The surface this nanobody covers on bacterial small ribosomal subunit protein bS6 is a face of β-sheet, together with neighbouring loops and a helical stretch near the C-terminus. Hydrophobic and aromatic side chains lie across the strands, with charged ones around them. None of the binders described here has been made or assayed, and their structures and binding effects are all computed.

The target sequence is: MTKYEGMLIARQDLGQSQVNDIVASLSEAIKKEGGEVVSVDNWGLKNLAYRIKKNRKGYYVVLNISAPANAIFEYERLARLNEDIIRFMTVKVEEFSSKKEEKAAEEQA

The starting nanobody is: QLQLVESGGGLVQAGGSMRLSCAASNNTRHYVVGWHRQAPGKQRELVAKITWGGADYADSVKGRFTISRDNTKNTVYLQMNSLKVEDTAVYYCAAEHLETGAERWGQGTQVTVSS

This is the structural model for those sequences.
């Protein structure tokens, strides 16, 4: 299975529970196509570096995905159709970097 | 403990081109990475920044400078074209973590544009 990191940004006027529902729906689509969402990192509502579809803030979510390519294709198709998702990007990775950053921060403390 | 090292600066004639590199010690996927510059006697100013699929530029460099990111090399580039004497400055690479706001700065590289 290839490792992917998906980052998505949901529109600012949602609640966290609505964002969680979006992530759950996308995760089920990945699972249906033979993939797995290994972990989800909710960053919450954050300022955007620049406006996206007239939003100055958005909910950032990082999904660490182990899946065949067709699962990623379906995930991206559904993300593109969801009006609550204002930006998304998926990259192949060798390691899930958000977990490494958390471990590095804990080791520093 | 992200570390940033700039390179590629030097002397260039007005109208010329130069590419700066910012090598990061790890991936910058979760950072806003930007180039800032400080001319003698002036305040440091943002020149360009890049995030997930997007870039933004200071008005003074729009159309002349292009920021890009190569995630396979953990490197961010600033392509500078049509250079002017007023572009002379020390250029700094900086990264700000999207979740935490933590900042990291490089030591800078001098760009000198001669007339």
């Amino acid at each position: 299975m290839t490792k992917y990191e998906g980052m998505l940004i949901a529109r600012q006027d949602l609640g966290q529970s609505q964002v969680n529902d979006i992530v759950a729906s996308l995760s089920e689509a990945i699972k249906k196509e033979g993939g797995e969402v290994v972990s989800v990192d909710n960053w919450g509502l954050k300022n955007l570096a620049y406006r996206i579809k007239k939003n100055r803030k958005g909910y950032y979510v990082v999904l660490n995905i182990s899946a065949p390519a067709n699962a990623i294709f379906e995930y991206e198709r559904l993300a593109r159709l969801n009006e609550d998702i204002i930006r998304f990007m998926t990259v192949k990775v060798e390691e899930f970097s958000s977990k490494k950053e958390e471990k590095a921060a804990e080791e520093q403390a | 403990q992200l570390q940033l090292v700039e390179s590629g600066g030097g002397l260039v004639q007005a109208g010329g081109s130069m590419r700066l590199s910012c090598a990061a010690s790890n991936n910058t996927r979760h950072y806003v990475v930007g180039w800032h510059r400080q001319a003698p006697g002036k305040q440091r100013e943002l020149v360009a920044k890049i995030t997930w699929g997007g870039a933004d530029y200071a008005d003074s460099v729009k159309g002349r400078f292009t920021i890009s990111r190569d995630n396979t090399k953990n490197t961010v580039y600033l392509q500078m074209n049509s250079l002017k004497v007023e572009d002379t400055a020390v250029y700094y690479c900086a990264a700000e973590h999207l979740e935490t706001g933590a900042e990291r700065w490089g030591q800078g590289t001098q760009v000198t544009v001669s007339s």

Numbering runs sequentially along each chain and follows no antibody scheme. Each round is compared with the parent, the best design up to that point.

Round 1 makes R29N in CDR1, which is predicted to be harmful. In the parent, R29 lies against target E5, forms a salt bridge with it and hydrogen-bonds to target S97. The variant cannot be placed reliably on the target, so its contacts are unknown, but asparagine lacks the charge and probably the reach to replace arginine.

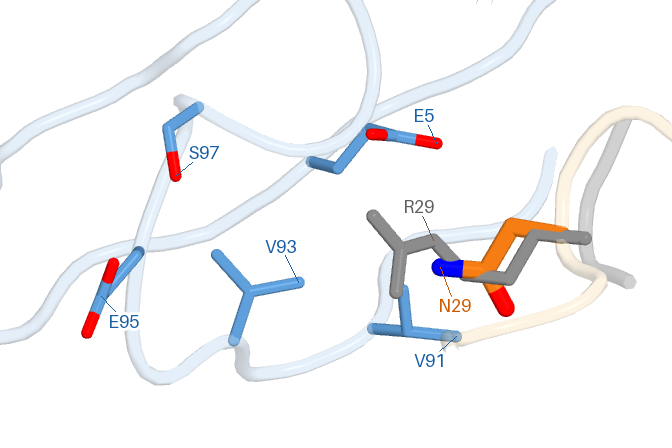
R29N is shown near target E5, V91, V93, E95 and S97, with the old side chain gray, the new one orange and target residues blue. Throughout, dashed lines are the polar contacts of just the one model drawn; only those that persist from model to model count as bonds in the text.

Round 2 tries Y31R, also in CDR1, and the prediction is that it is very harmful. Binder Y31 has no consistent contact with the target, yet the arginine variant has no dependable binding mode. The contacts do not explain this, although the tyrosine may help to shape its own loop.

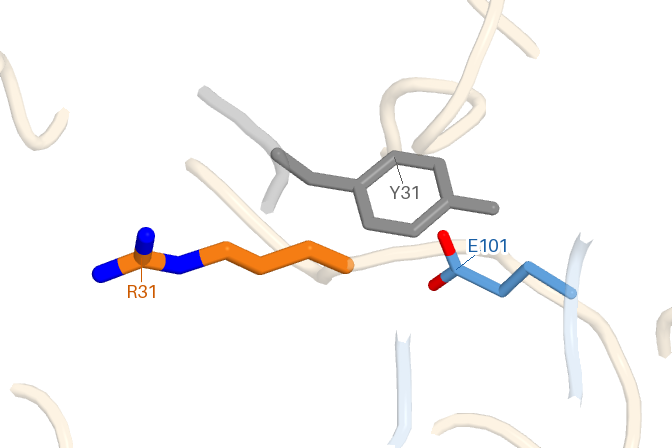
Y31R is laid onto the parent's pose, beside target E101.

In round 3, the CDR1 pair N26R/H30F is predicted to be harmful. Binder N26 makes no lasting contact, whereas H30 hydrogen-bonds to target E5 and rests against E5 and W43. The variant's placement is uncertain. Phenylalanine cannot supply that hydrogen bond, which is a plausible cost, but the effects of the two mutations cannot be separated.

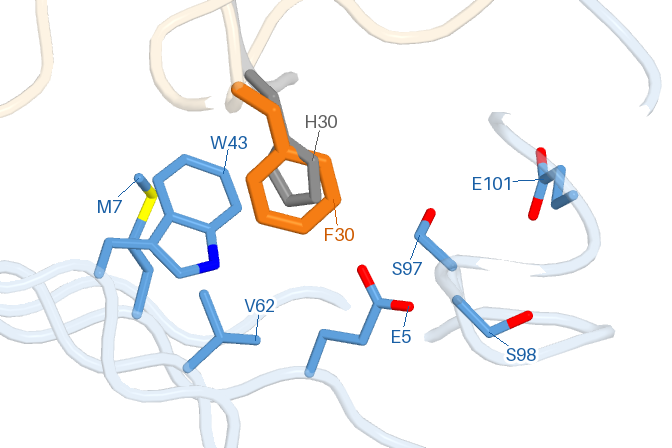
H30F appears among target E5, M7, W43, V62, S97, S98 and E101.

Round 4 brings G53A to CDR2, a mutation predicted to be helpful. Glycine only grazes target Y50, R87 and M89, while alanine makes backbone hydrogen bonds to Y50 and R87. Binder R29 also gains contact with target M7. Since glycine has the same backbone groups, the methyl may work by steadying the loop. The G53A variant becomes the parent.

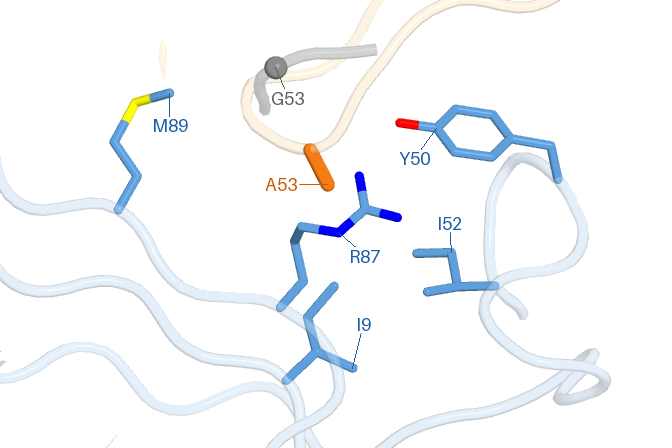
G53A is drawn with target I9, Y50, I52, R87 and M89.

R29S, in round 5, is predicted to be very harmful. The parent's arginine touches target E5 and M7 and pairs its charge with E5, while the serine variant yields no trustworthy complex. As with asparagine, a short neutral side chain seems a poor substitute for a long, positive one.

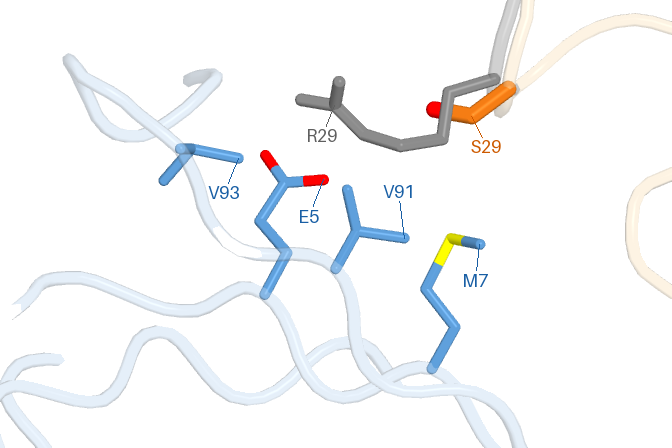
R29S is seen beside target E5, M7, V91 and V93.

Round 6 makes H30D, and its predicted effect is severely harmful. Binder H30 sits against target E5 and W43 and, in this parent, hydrogen-bonds to both E5 and E102. The aspartate's contacts cannot be assigned, but a negative charge would probably be repelled by those glutamates, and no ring would remain to meet W43.

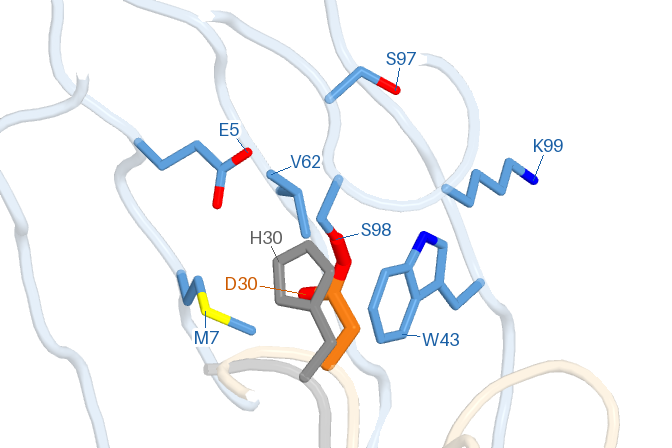
H30D is shown with target E5, M7, W43, V62, S97, S98 and K99.

Round 7 combines Y31K/T51Y, which is predicted to be strongly harmful. In the parent, Y31 just brushes target E106, and T51 in CDR2 hydrogen-bonds to target Y50. No reliable arrangement emerges for the variant. A bulky ring at binder position 51 could crowd the target loop, though round 2 suggests that replacing Y31 might be costly by itself.

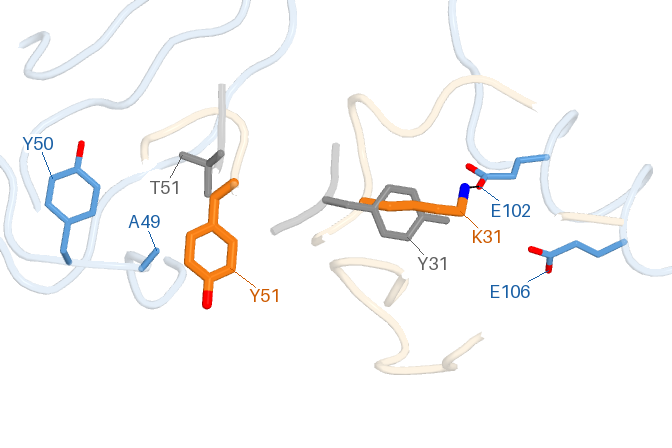
Y31K/T51Y appears with target A49, Y50, E102 and E106.

Round 8 moves to CDR3 with L98D, predicted to be very harmful. Binder L98 nestles against the aromatic rings of target W43 and Y60, and with aspartate the binding mode is unresolved. The likely reason is that a carboxylate is costly to strip of water and offers little to a nonpolar patch.

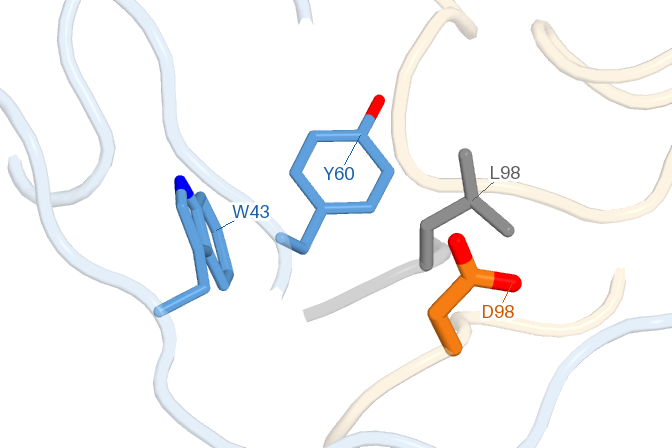
L98D is drawn next to target W43 and Y60.

For E99L in round 9, the prediction is a highly harmful change. Binder E99, in CDR3, leans on target W43, makes a backbone hydrogen bond to target K46 and forms a salt bridge with target K99, but it also lies near the like charge of target D41. The leucine variant cannot be positioned with confidence. Removing that repulsion apparently does not make up for putting a nonpolar group in charged surroundings.

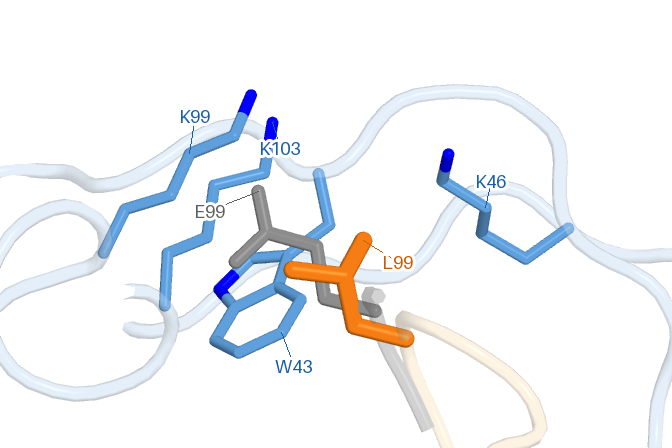
E99L is shown among target W43, K46, K99 and K103.

Round 10 pairs H30V/E99V and is predicted to be very harmful. Both parent residues touch target W43, with H30 also bonding to target E5 and E102, and E99 to target K46 and K99. The variant's contacts are undetermined. Valine is short and has no polar group, so either mutation could be responsible.

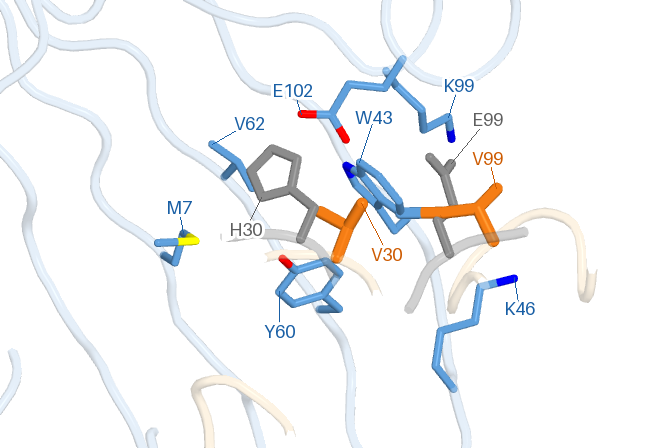
H30V/E99V is seen with target M7, W43, K46, Y60, V62, K99 and E102.

In round 11, V32L/A55T is predicted to be helpful. In CDR1, V32 hardly reaches target A49, whereas the longer leucine settles against it. In CDR2, position 55 only skims target Y50 as either alanine or threonine. The contacts point to a closer hydrophobic fit at A49, but neither mutation is tried alone, so the credit stays with the pair. Both join G53A in the parent.

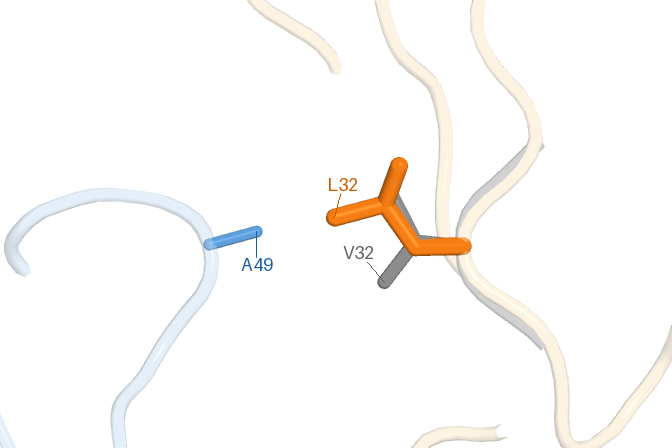
V32L is drawn beside target A49.

Round 12 makes D56Q in CDR2, with a harmful result predicted. Aspartate and glutamine both lie against target Y50. The variant even adds contacts elsewhere: binder Q1 hydrogen-bonds to the backbone of target A109, binder R29 bonds to target S97, and binder A102 meets target E106. These changes do not account for the decline, and D56 stays.

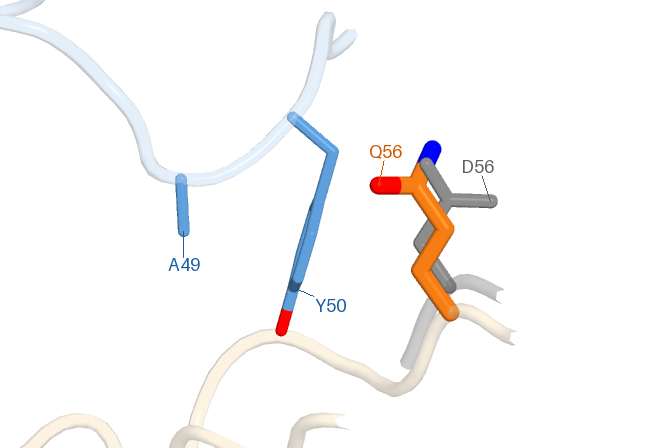
D56Q appears next to target A49 and Y50.

Round 13 takes H30V alone, and it is predicted to be very harmful. Histidine's hydrogen bond to target E5 and its fit against E5 and W43 give way to an ill-defined complex. With the aspartate result, this suggests that the position needs both a flat ring and a hydrogen-bond donor.

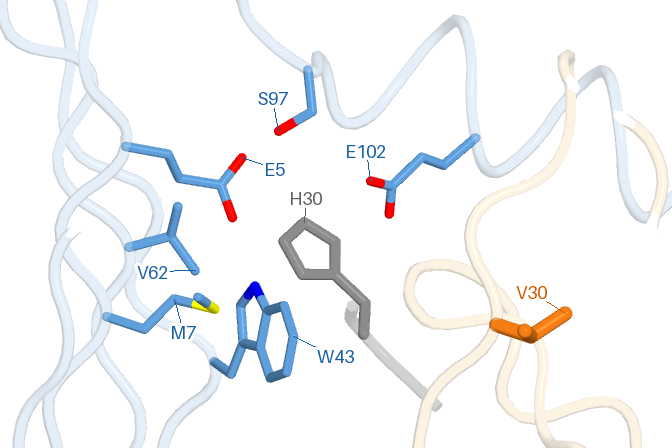
H30V is laid onto the parent's pose, among target E5, M7, W43, V62, S97 and E102.

A53G, in round 14, restores the starting residue and is predicted to be strongly harmful. The backbone hydrogen bonds to target Y50 and R87 survive, while binder T51 loses its bond to Y50 and binder R29 gains one to target S97. Those backbone bonds alone therefore cannot explain alanine's advantage. A less flexible CDR2 remains a reasonable inference.

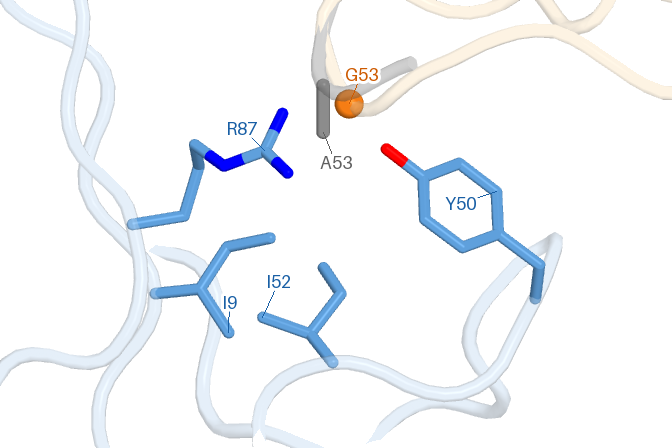
A53G is shown with target I9, Y50, I52 and R87.

Round 15 reverses a charge with E99K, which is predicted to be helpful. The parent's glutamate has a salt bridge with target K99 but sits close to the negative target E102. Lysine trades that bridge for new ones with target D41 and E102, while keeping the W43 contact and the backbone hydrogen bond to K46. Binder T100 also comes up against target E106. A long side chain with a positive tip appears to suit this site, covering the tryptophan while reaching the acids. E99K is carried forward.

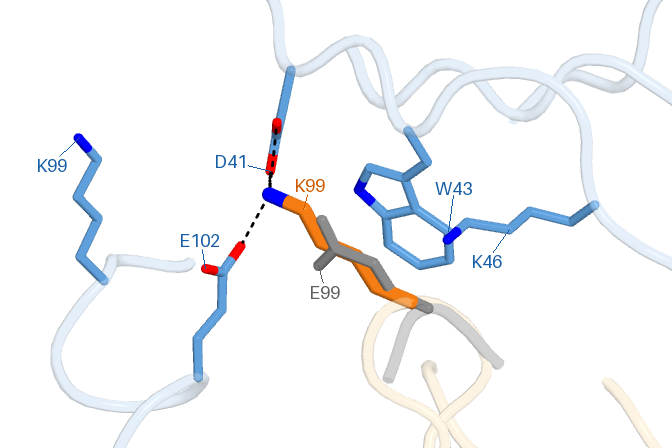
E99K is drawn with target D41, W43, K46, K99 and E102.

Round 16 tries A53F, and the mutation is predicted to be harmful. Phenylalanine reaches target M7, I9, R87 and F88 and keeps alanine's backbone hydrogen bond to Y50, but loses the one to R87. Next door, binder W52 leaves target L8 and I9 and picks up V91, while contact with target M7 passes from binder R29 to H30. The ring seems to compete for surface that W52 already covers.

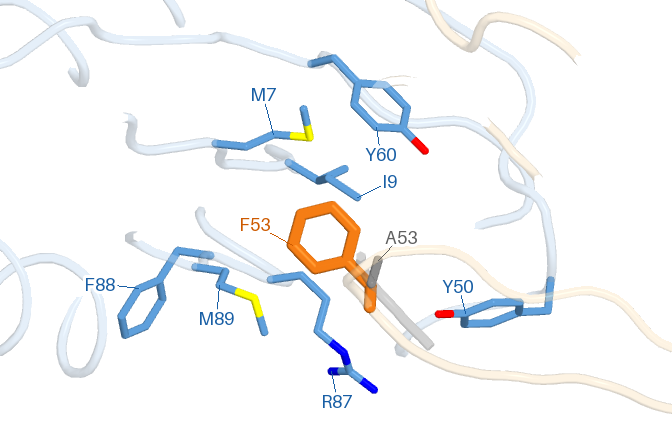
A53F is seen among target M7, I9, Y50, Y60, R87, F88 and M89.

In round 17, W52F in CDR2 is predicted to be very harmful. Tryptophan spreads over target M7, L8, I9, Y60, R87, F88 and M89, and phenylalanine gives up L8, R87 and F88. Binder H30 gains contact with target M7 and binder A53 with target R87, while binder T100 parts from target E106. The smaller ring probably leaves this broad, largely hydrophobic patch underfilled.

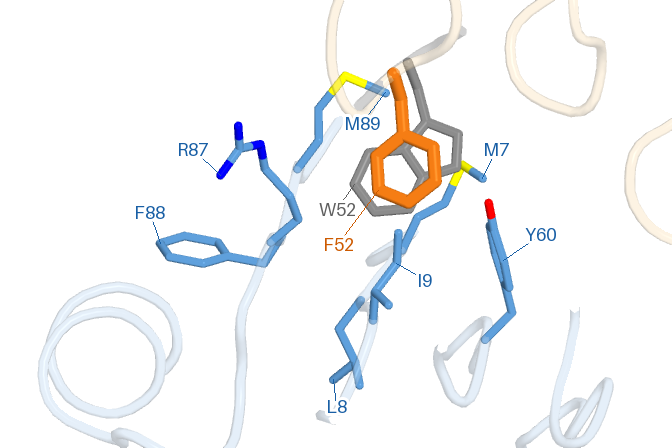
W52F is shown with target M7, L8, I9, Y60, R87, F88 and M89.

The best design overall is the round 15 variant, V32L/G53A/A55T/E99K. It is predicted to bind far better than the start, and its interface is modelled with confidence.

Its sequence is: QLQLVESGGGLVQAGGSMRLSCAASNNTRHYLVGWHRQAPGKQRELVAKITWAGTDYADSVKGRFTISRDNTKNTVYLQMNSLKVEDTAVYYCAAEHLKTGAERWGQGTQVTVSS

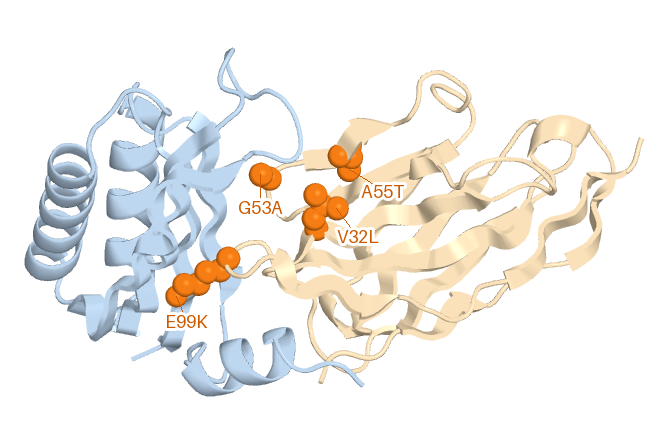
The whole complex has the target in pale blue and the binder in pale orange, with the V32L/G53A/A55T/E99K side chains as orange spheres.

Against bS6, the predictions favor a binder that fills the hydrophobic face of the sheet and complements the acidic residues around it. Binder position 52 wants the broad ring of tryptophan over the strands bearing target M7 and M89. Beside it, position 53 does best as alanine, probably because glycine is too flexible and phenylalanine too large. Target W43 is met by binder H30, a nonpolar L98 and the long side chain of K99. Binder R29 and H30 supply charge and hydrogen bonding to target E5, while binder K99 pairs with target D41 and E102. At the target's A49 and Y50, the preference is for binder L32 and T55 together, with D56 retained.

The predictions weigh against short neutral residues at binder position 29, aspartate at 30 or 98, aliphatic replacements at 30 or 99, and a smaller ring at 52. They also favor keeping binder Y31 over a basic residue, even though it makes little contact with the target.